Biochemist: What is the target, and where does the binder sit on it?

Structural biologist: It is a DUF5063 domain-containing protein from Flavobacteriaceae. The binder, a nanobody, is modelled against a patch of loops rich in aromatic residues, prolines and acids. Nothing here has been measured, and both the structures and the effects on binding are computed.

Biochemist: The target sequence is MEELEHVPLYKKAKDIQNLVDSVVDVIMDSQLEYETEQEGQMIDDSLTYLGENSDLIPQKIALVHGEDIPYNEKMESACFIKNAAIEILTDLDHIELSGYKDIEYFDLLRNEIDDFRILFAEWVTTFDPWDYEIDRWGLFNPPGVKYDDYDPDDDLPFDIDDFFEDL

The starting nanobody is QVQLQESGGGLVQPGGSLRLSCTASESDYIINVMGWYRQISGKERELVARIFIHGPMTDYSDSVKGRFTITRDNTKNTVYLQMNSLKRGDTAVYYCNAKVQNDTERLEIWGQGTQVTVSS

The two are predicted to dock like this:
Amino acid sequence: MEELEHVPLYKKAKDIQNLVDSVVDVIMDSQLEYETEQEGQMIDDSLTYLGENSDLIPQKIALVHGEDIPYNEKMESACFIKNAAIEILTDLDHIELSGYKDIEYFDLLRNEIDDFRILFAEWVTTFDPWDYEIDRWGLFNPPGVKYDDYDPDDDLPFDIDDFFEDL
Amino acid sequence: QVQLQESGGGLVQPGGSLRLSCTASESDYIINVMGWYRQISGKERELVARIFIHGPMTDYSDSVKGRFTITRDNTKNTVYLQMNSLKRGDTAVYYCNAKVQNDTERLEIWGQGTQVTVSS
């Protein structure tokens, strides 16, 4: 099993997490100088979401790092990771719309998310569709596997010879 | 508890053909994947071919692609390996393999192996 710190996607996720921490700190230090009460609340909410989304990404990568994790669980975590990364971009947009002016760190973070996206797409190609567990909700199966692929006992042939002996 | 029963091995001349079969016993387990691995003397066990039991996907090692064909008959819980254009390098013990699951666990099950010998 490869060490988690050596996985390129995880390293980038930690870089993003650290950058988000820095962005949050800078905004918290400057918030009172530029806000109405409504803008302050919107910024505070967006900072909370930004932190939560940036924390979730490395956690979900770690969750499915290792042996014996089936395809469906990897795909499920990948969906959470993708959504969290997209939400970071939304959180930045909301802070900017609230009137925050110093956007140099936002462009840096947006660039880091775009780099993450490329590594993420490559990481998803490493998932082994031959090591799967059926997703009974139908979302995360390998190609051609259906949510109701089930007990092979239901496929037992009936004995055609017994049927025709009565004719 | 899934058991795998293999048949069809033997001795064949180069260029000849063999058909291996592997039947899975009835069980509470769902069989997701079945396939064939082989162990050439002095080497580690290697994938030959595998098939989704309830899907269309097949996978072949490069060394057998175009010569071997894996198929299934789900009404008999059986997979077949048709081996054509056999070469001396195909001589190995061939093992049936299944990846199975139930509500609580996933398992990998191995057959006992069948010898295929390609010799003139």

Numbering runs sequentially along each chain, without an antibody scheme. What does P56V in the nanobody's CDR2 do?

Structural biologist: It is expected to reduce affinity. P56 rests against target G144, whereas the valine variant has no reliable placement. Proline restricts the backbone, so valine may support this loop's shape less well.

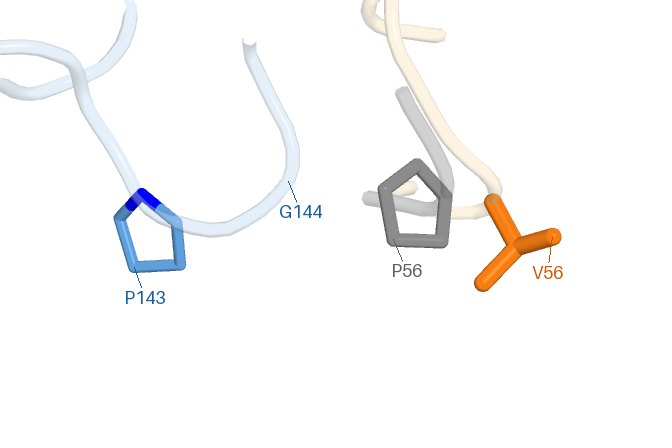
P56V is shown near target P143 and G144, with the old side chain gray, the new one orange and target residues blue. In every panel, a dashed line is a polar contact in that particular model; the text follows the consensus of the predictions, so the two can differ.

Biochemist: What about F52Y, in the same loop?

Structural biologist: Predicted affinity increases, and this becomes the parent sequence. F52 lies against target W130, Y132, P142 and V145. Tyrosine keeps those contacts and also reaches target P129, packing against it and hydrogen bonding to its backbone, which may explain the gain. Elsewhere, binder R106 gains a salt bridge to target E133, and binder M57 loses contact with W130.

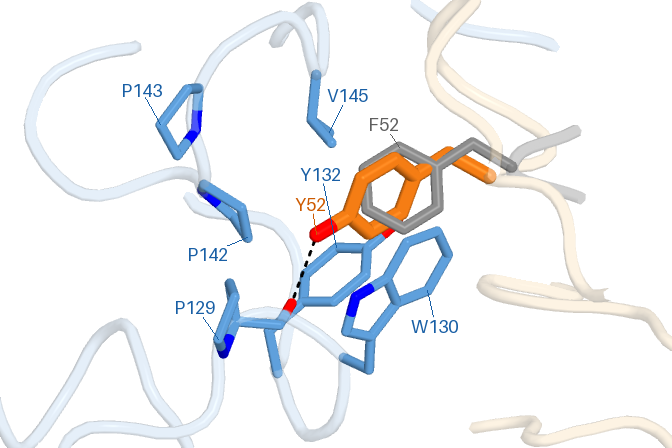
F52Y is shown among target P129, W130, Y132, P142 and V145.

Biochemist: And G55D/T58S, also in CDR2?

Structural biologist: The pair comes out far behind in the prediction. G55 grazes target G144, V145 and D149, and T58 brushes target W130. The variant cannot be placed with confidence. An aspartate near D149 could be repelled, but this round cannot separate the two substitutions.

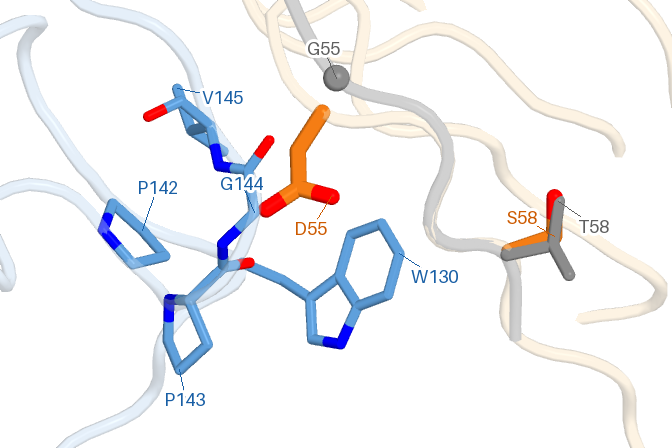
G55D/T58S is overlaid on the parent pose beside target W130, G144 and V145.

Biochemist: How does S27R in CDR1 fare?

Structural biologist: Predicted affinity decreases. Serine has no stable target contact, and arginine only skims target P152, so the contacts do not explain the loss.

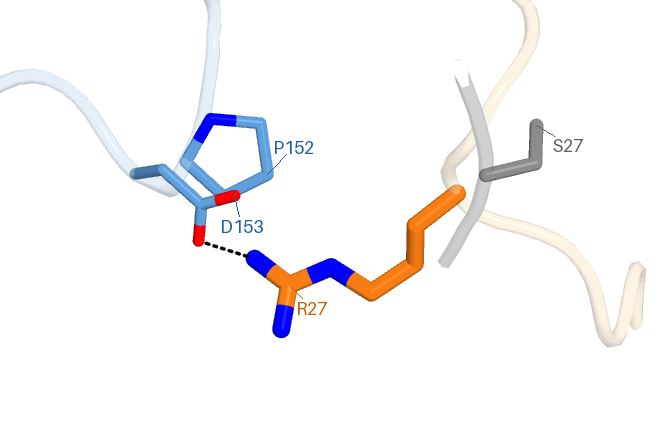
S27R is shown with target P152 and D153.

Biochemist: Back in CDR2, what does D59E do?

Structural biologist: It is expected to reduce affinity sharply. D59 lies against target W130, and with glutamate no dependable pose emerges. The charge is unchanged, so the extra methylene may be hard to accommodate beside the indole.

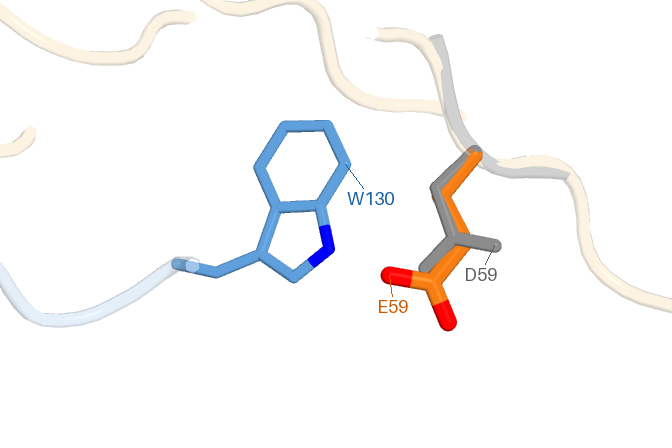
D59E is overlaid on the parent pose next to target W130.

Biochemist: What happens with E26R in CDR1?

Structural biologist: Predicted affinity decreases greatly. E26 has no lasting contact with the target, yet reversing its charge leaves the nanobody's placement uncertain. No lost contact at this position accounts for that.

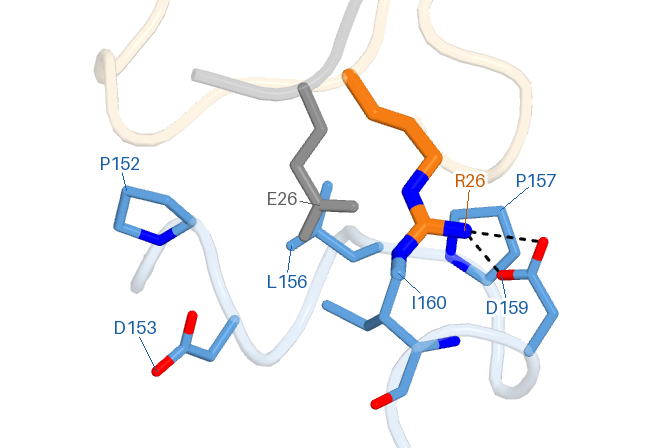
E26R is shown with target P152, D153, L156 and D159.

Biochemist: And R50S in CDR2?

Structural biologist: It falls far behind the parent sequence in the prediction. R50 packs against target W130, and the serine variant finds no convincing pose. Arginine's long chain and flat, charged tip suit an aromatic ring, which serine is probably too short to reach.

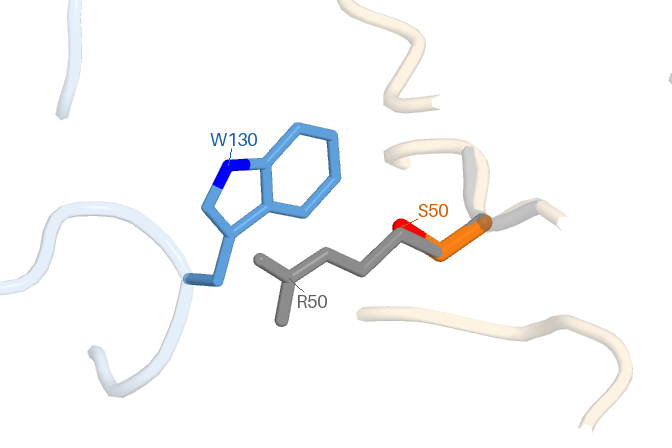
R50S is overlaid on the parent pose beside target W130.

Biochemist: What does G55A do on its own?

Structural biologist: A large decrease in affinity is predicted. Glycine's glancing contacts with target G144, V145 and D149 give way to an uncertain pose. Since a methyl group is enough, I infer that this position lacks room or needs a backbone conformation that favors glycine. That could also explain G55D/T58S without any charge repulsion.

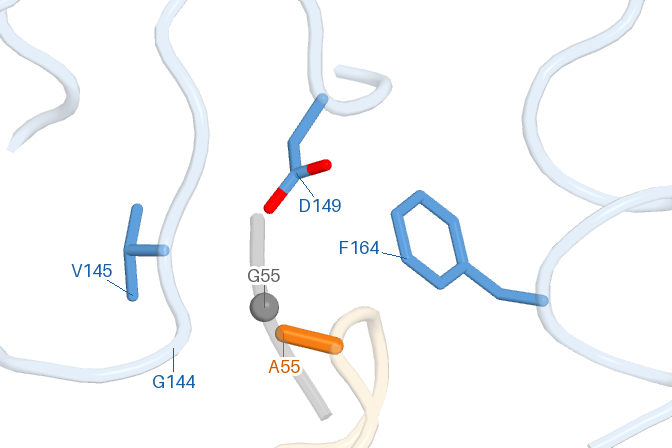
G55A is shown with target G144, V145, D149 and F164.

Biochemist: How about E26D/G55F, spanning CDR1 and CDR2?

Structural biologist: Together they are expected to reduce affinity greatly. The complex is no longer modelled reliably. E26 has no firm contact to lose, while G55 sits close to the target loop. Given the alanine result, I suspect the phenylalanine, though E26D may contribute.

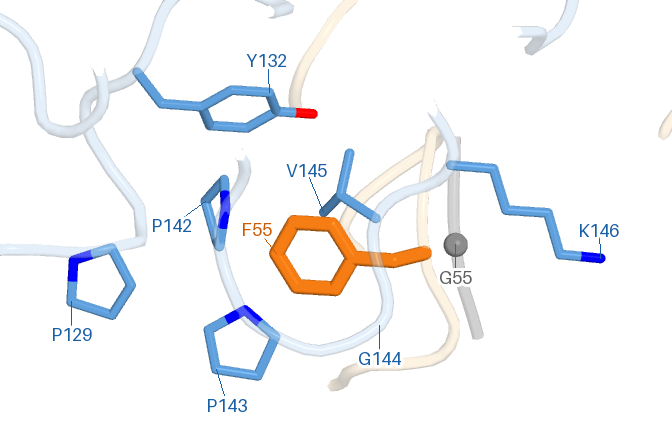
G55F is overlaid on the parent pose near target P129, Y132 and P142 through K146.

Biochemist: And N32I/G55I?

Structural biologist: That variant comes out far behind in the prediction. In the parent sequence, N32 in CDR1 packs against target Y132, with hydrogen bonds involving each residue's backbone. The variant has no trustworthy pose. Isoleucine removes the amide at 32 and adds bulk at 55, and either could be responsible.

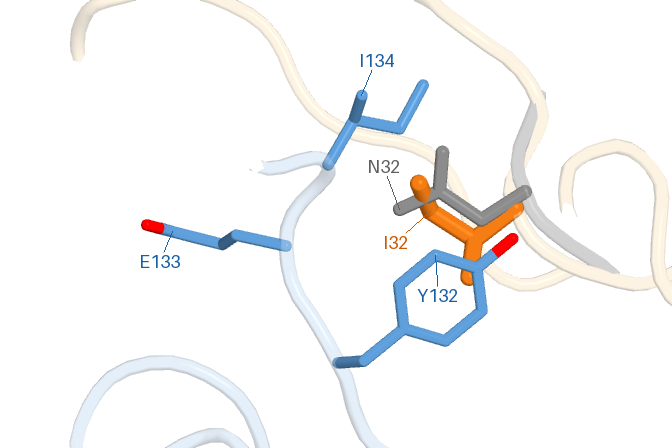
N32I is overlaid on the parent pose beside target Y132, E133 and I134.

Biochemist: What does I30W do in CDR1?

Structural biologist: Predicted affinity is essentially unchanged, so the parent sequence keeps I30. Isoleucine only brushes target I134 and R136, while tryptophan packs against both, plus D148 and D149. Binder M57 and Q101 gain packing with target W130 and I134 respectively, but binder R106 loses its salt bridge to E133. The gains and the loss may cancel.

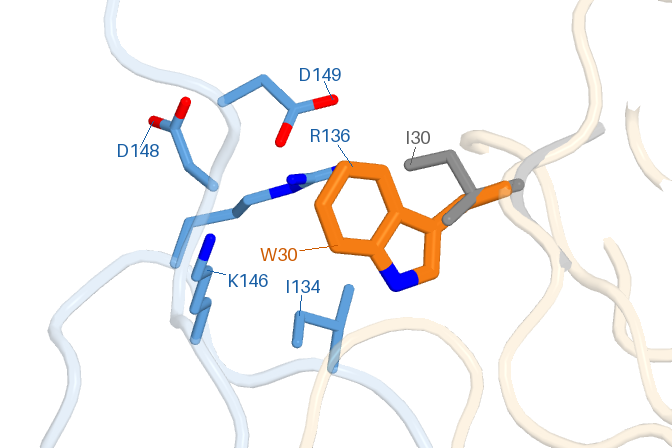
I30W is shown near target I134, R136, D148 and D149, with the old binder laid onto the new pose.

Biochemist: Turning to CDR3, what about R106H?

Structural biologist: It is expected to reduce affinity. R106 forms salt bridges with target D131 and E133 and a hydrogen bond to the backbone of target D68. Histidine retains only the packing against target P70 and E133. Shorter and mostly neutral, it probably suits this acidic patch less well, even though binder I30 and M57 pick up contacts with target Y150 and W130.

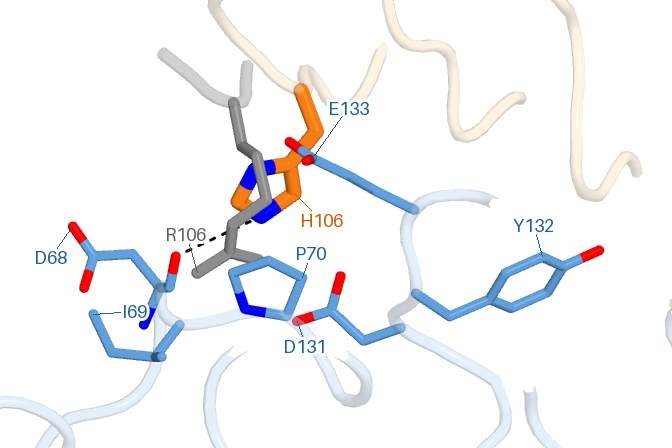
R106H is shown among target D68, P70, D131 and E133.

Biochemist: How does R50K in CDR2 compare with the parent sequence?

Structural biologist: Predicted affinity decreases steeply. Arginine's contact with target W130 gives way to an unreliable pose, as with serine. Positive charge alone therefore seems insufficient, and the flat guanidinium group may be what matters.

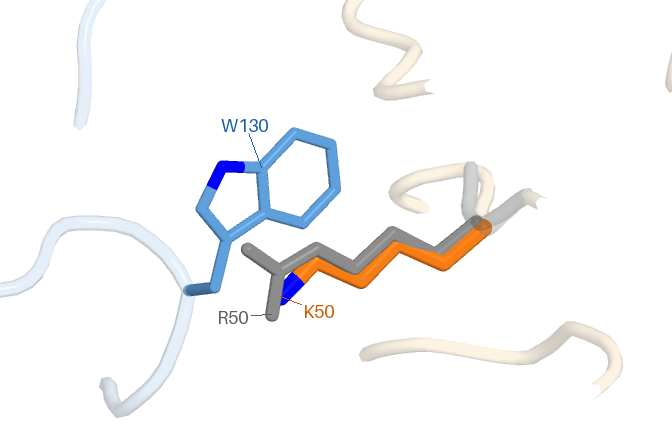
R50K is overlaid on the parent pose next to target W130.

Biochemist: And N32H in CDR1?

Structural biologist: The prediction puts it far behind. Asparagine packs and hydrogen bonds with target Y132, while the histidine variant has no clear placement. Histidine can also form hydrogen bonds, so the small amide's geometry appears important.

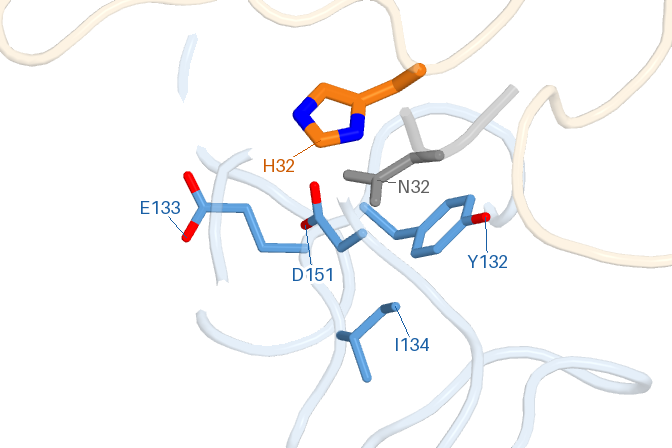
N32H is shown with target Y132, E133, I134 and D151.

Biochemist: What happens with Y52M in CDR2?

Structural biologist: It is expected to enhance affinity, and it enters the parent sequence. Methionine packs against target P129, W130 and V145, giving up tyrosine's hydrogen bond and its contacts with Y132 and P142. Binder M57 now reaches P129 and W130 too. The hydrogen bond is evidently dispensable, and a flexible nonpolar chain may let both residues settle against the target. Contact with P129 is what tyrosine and methionine share over phenylalanine.

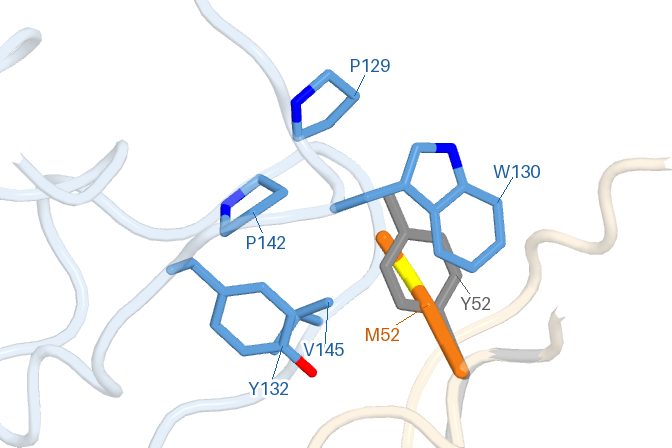
Y52M is shown among target P129, W130, Y132, P142 and V145, with the old binder laid onto the new pose.

Biochemist: What about E26V/P56E, in CDR1 and CDR2?

Structural biologist: The pair comes out ahead in the prediction, and both are carried forward. V26 grazes target P152, where glutamate has no steady partner. E56 keeps proline's contact with target G144 and adds packing and a backbone-to-backbone hydrogen bond with P143. Binder M52 gains contacts with target Y132 and P142, and M57 with P143. Replacing proline frees a backbone NH, but so does P56V, so that alone cannot be the explanation. Neither substitution can be credited separately.

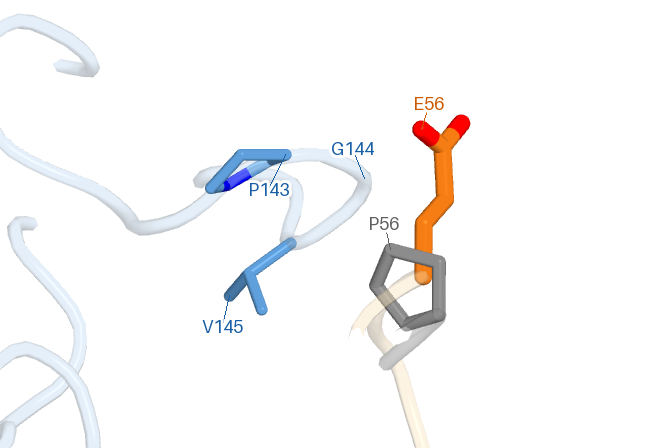
P56E is shown beside target P143, G144 and V145.

Biochemist: And D28G in CDR1?

Structural biologist: Predicted affinity stays about level, and the parent sequence keeps D28. Aspartate makes no stable target contact and glycine only skims target P152 and D153, so little changes at the interface.

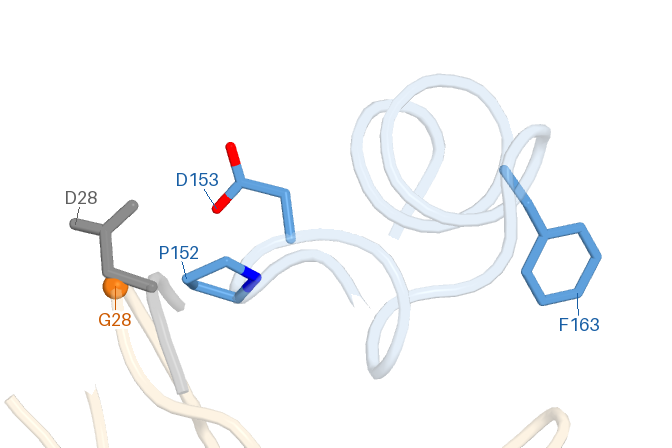
D28G is shown with target P152, D153 and F163.

Biochemist: Which design is best overall?

Structural biologist: The one carrying E26V/F52M/P56E. It comes out far ahead of the start in the prediction, with moderate confidence in its modelled interface. Its sequence is QVQLQESGGGLVQPGGSLRLSCTASVSDYIINVMGWYRQISGKERELVARIMIHGEMTDYSDSVKGRFTITRDNTKNTVYLQMNSLKRGDTAVYYCNAKVQNDTERLEIWGQGTQVTVSS

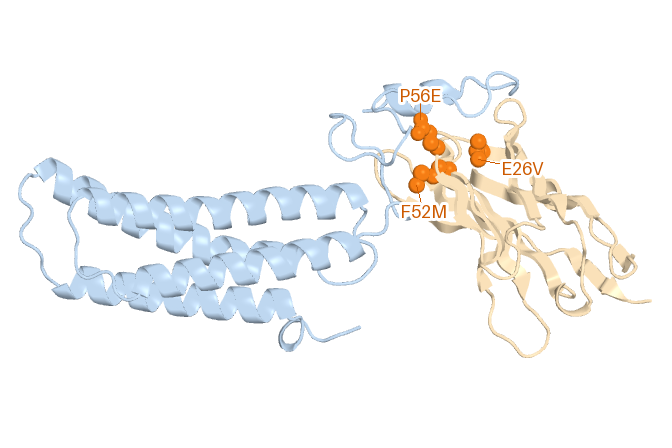
The whole final complex is shown with the target pale blue, the binder pale orange and the side chains of E26V/F52M/P56E as orange spheres.

Biochemist: So what does this target want from a binder?

Structural biologist: The predictions favor surrounding target W130 with binder V33, R50, M52, M57 and D59, with the flexible methionines also covering target P129. They favor a small amide at binder 32 against target Y132, Q101 hydrogen bonding to the backbone of target I134, and arginine at 106 for the acidic patch around target D131. Glutamate at 56, lying along target P143 and G144, is favored in combination with valine at 26.

They argue against replacing G55, and against even conservative substitutions beside W130, such as R50K or D59E. Arginine at binder 26 or 27 is also disfavored despite the target's acidity, and extra bulk at 30 adds contacts without raising predicted affinity.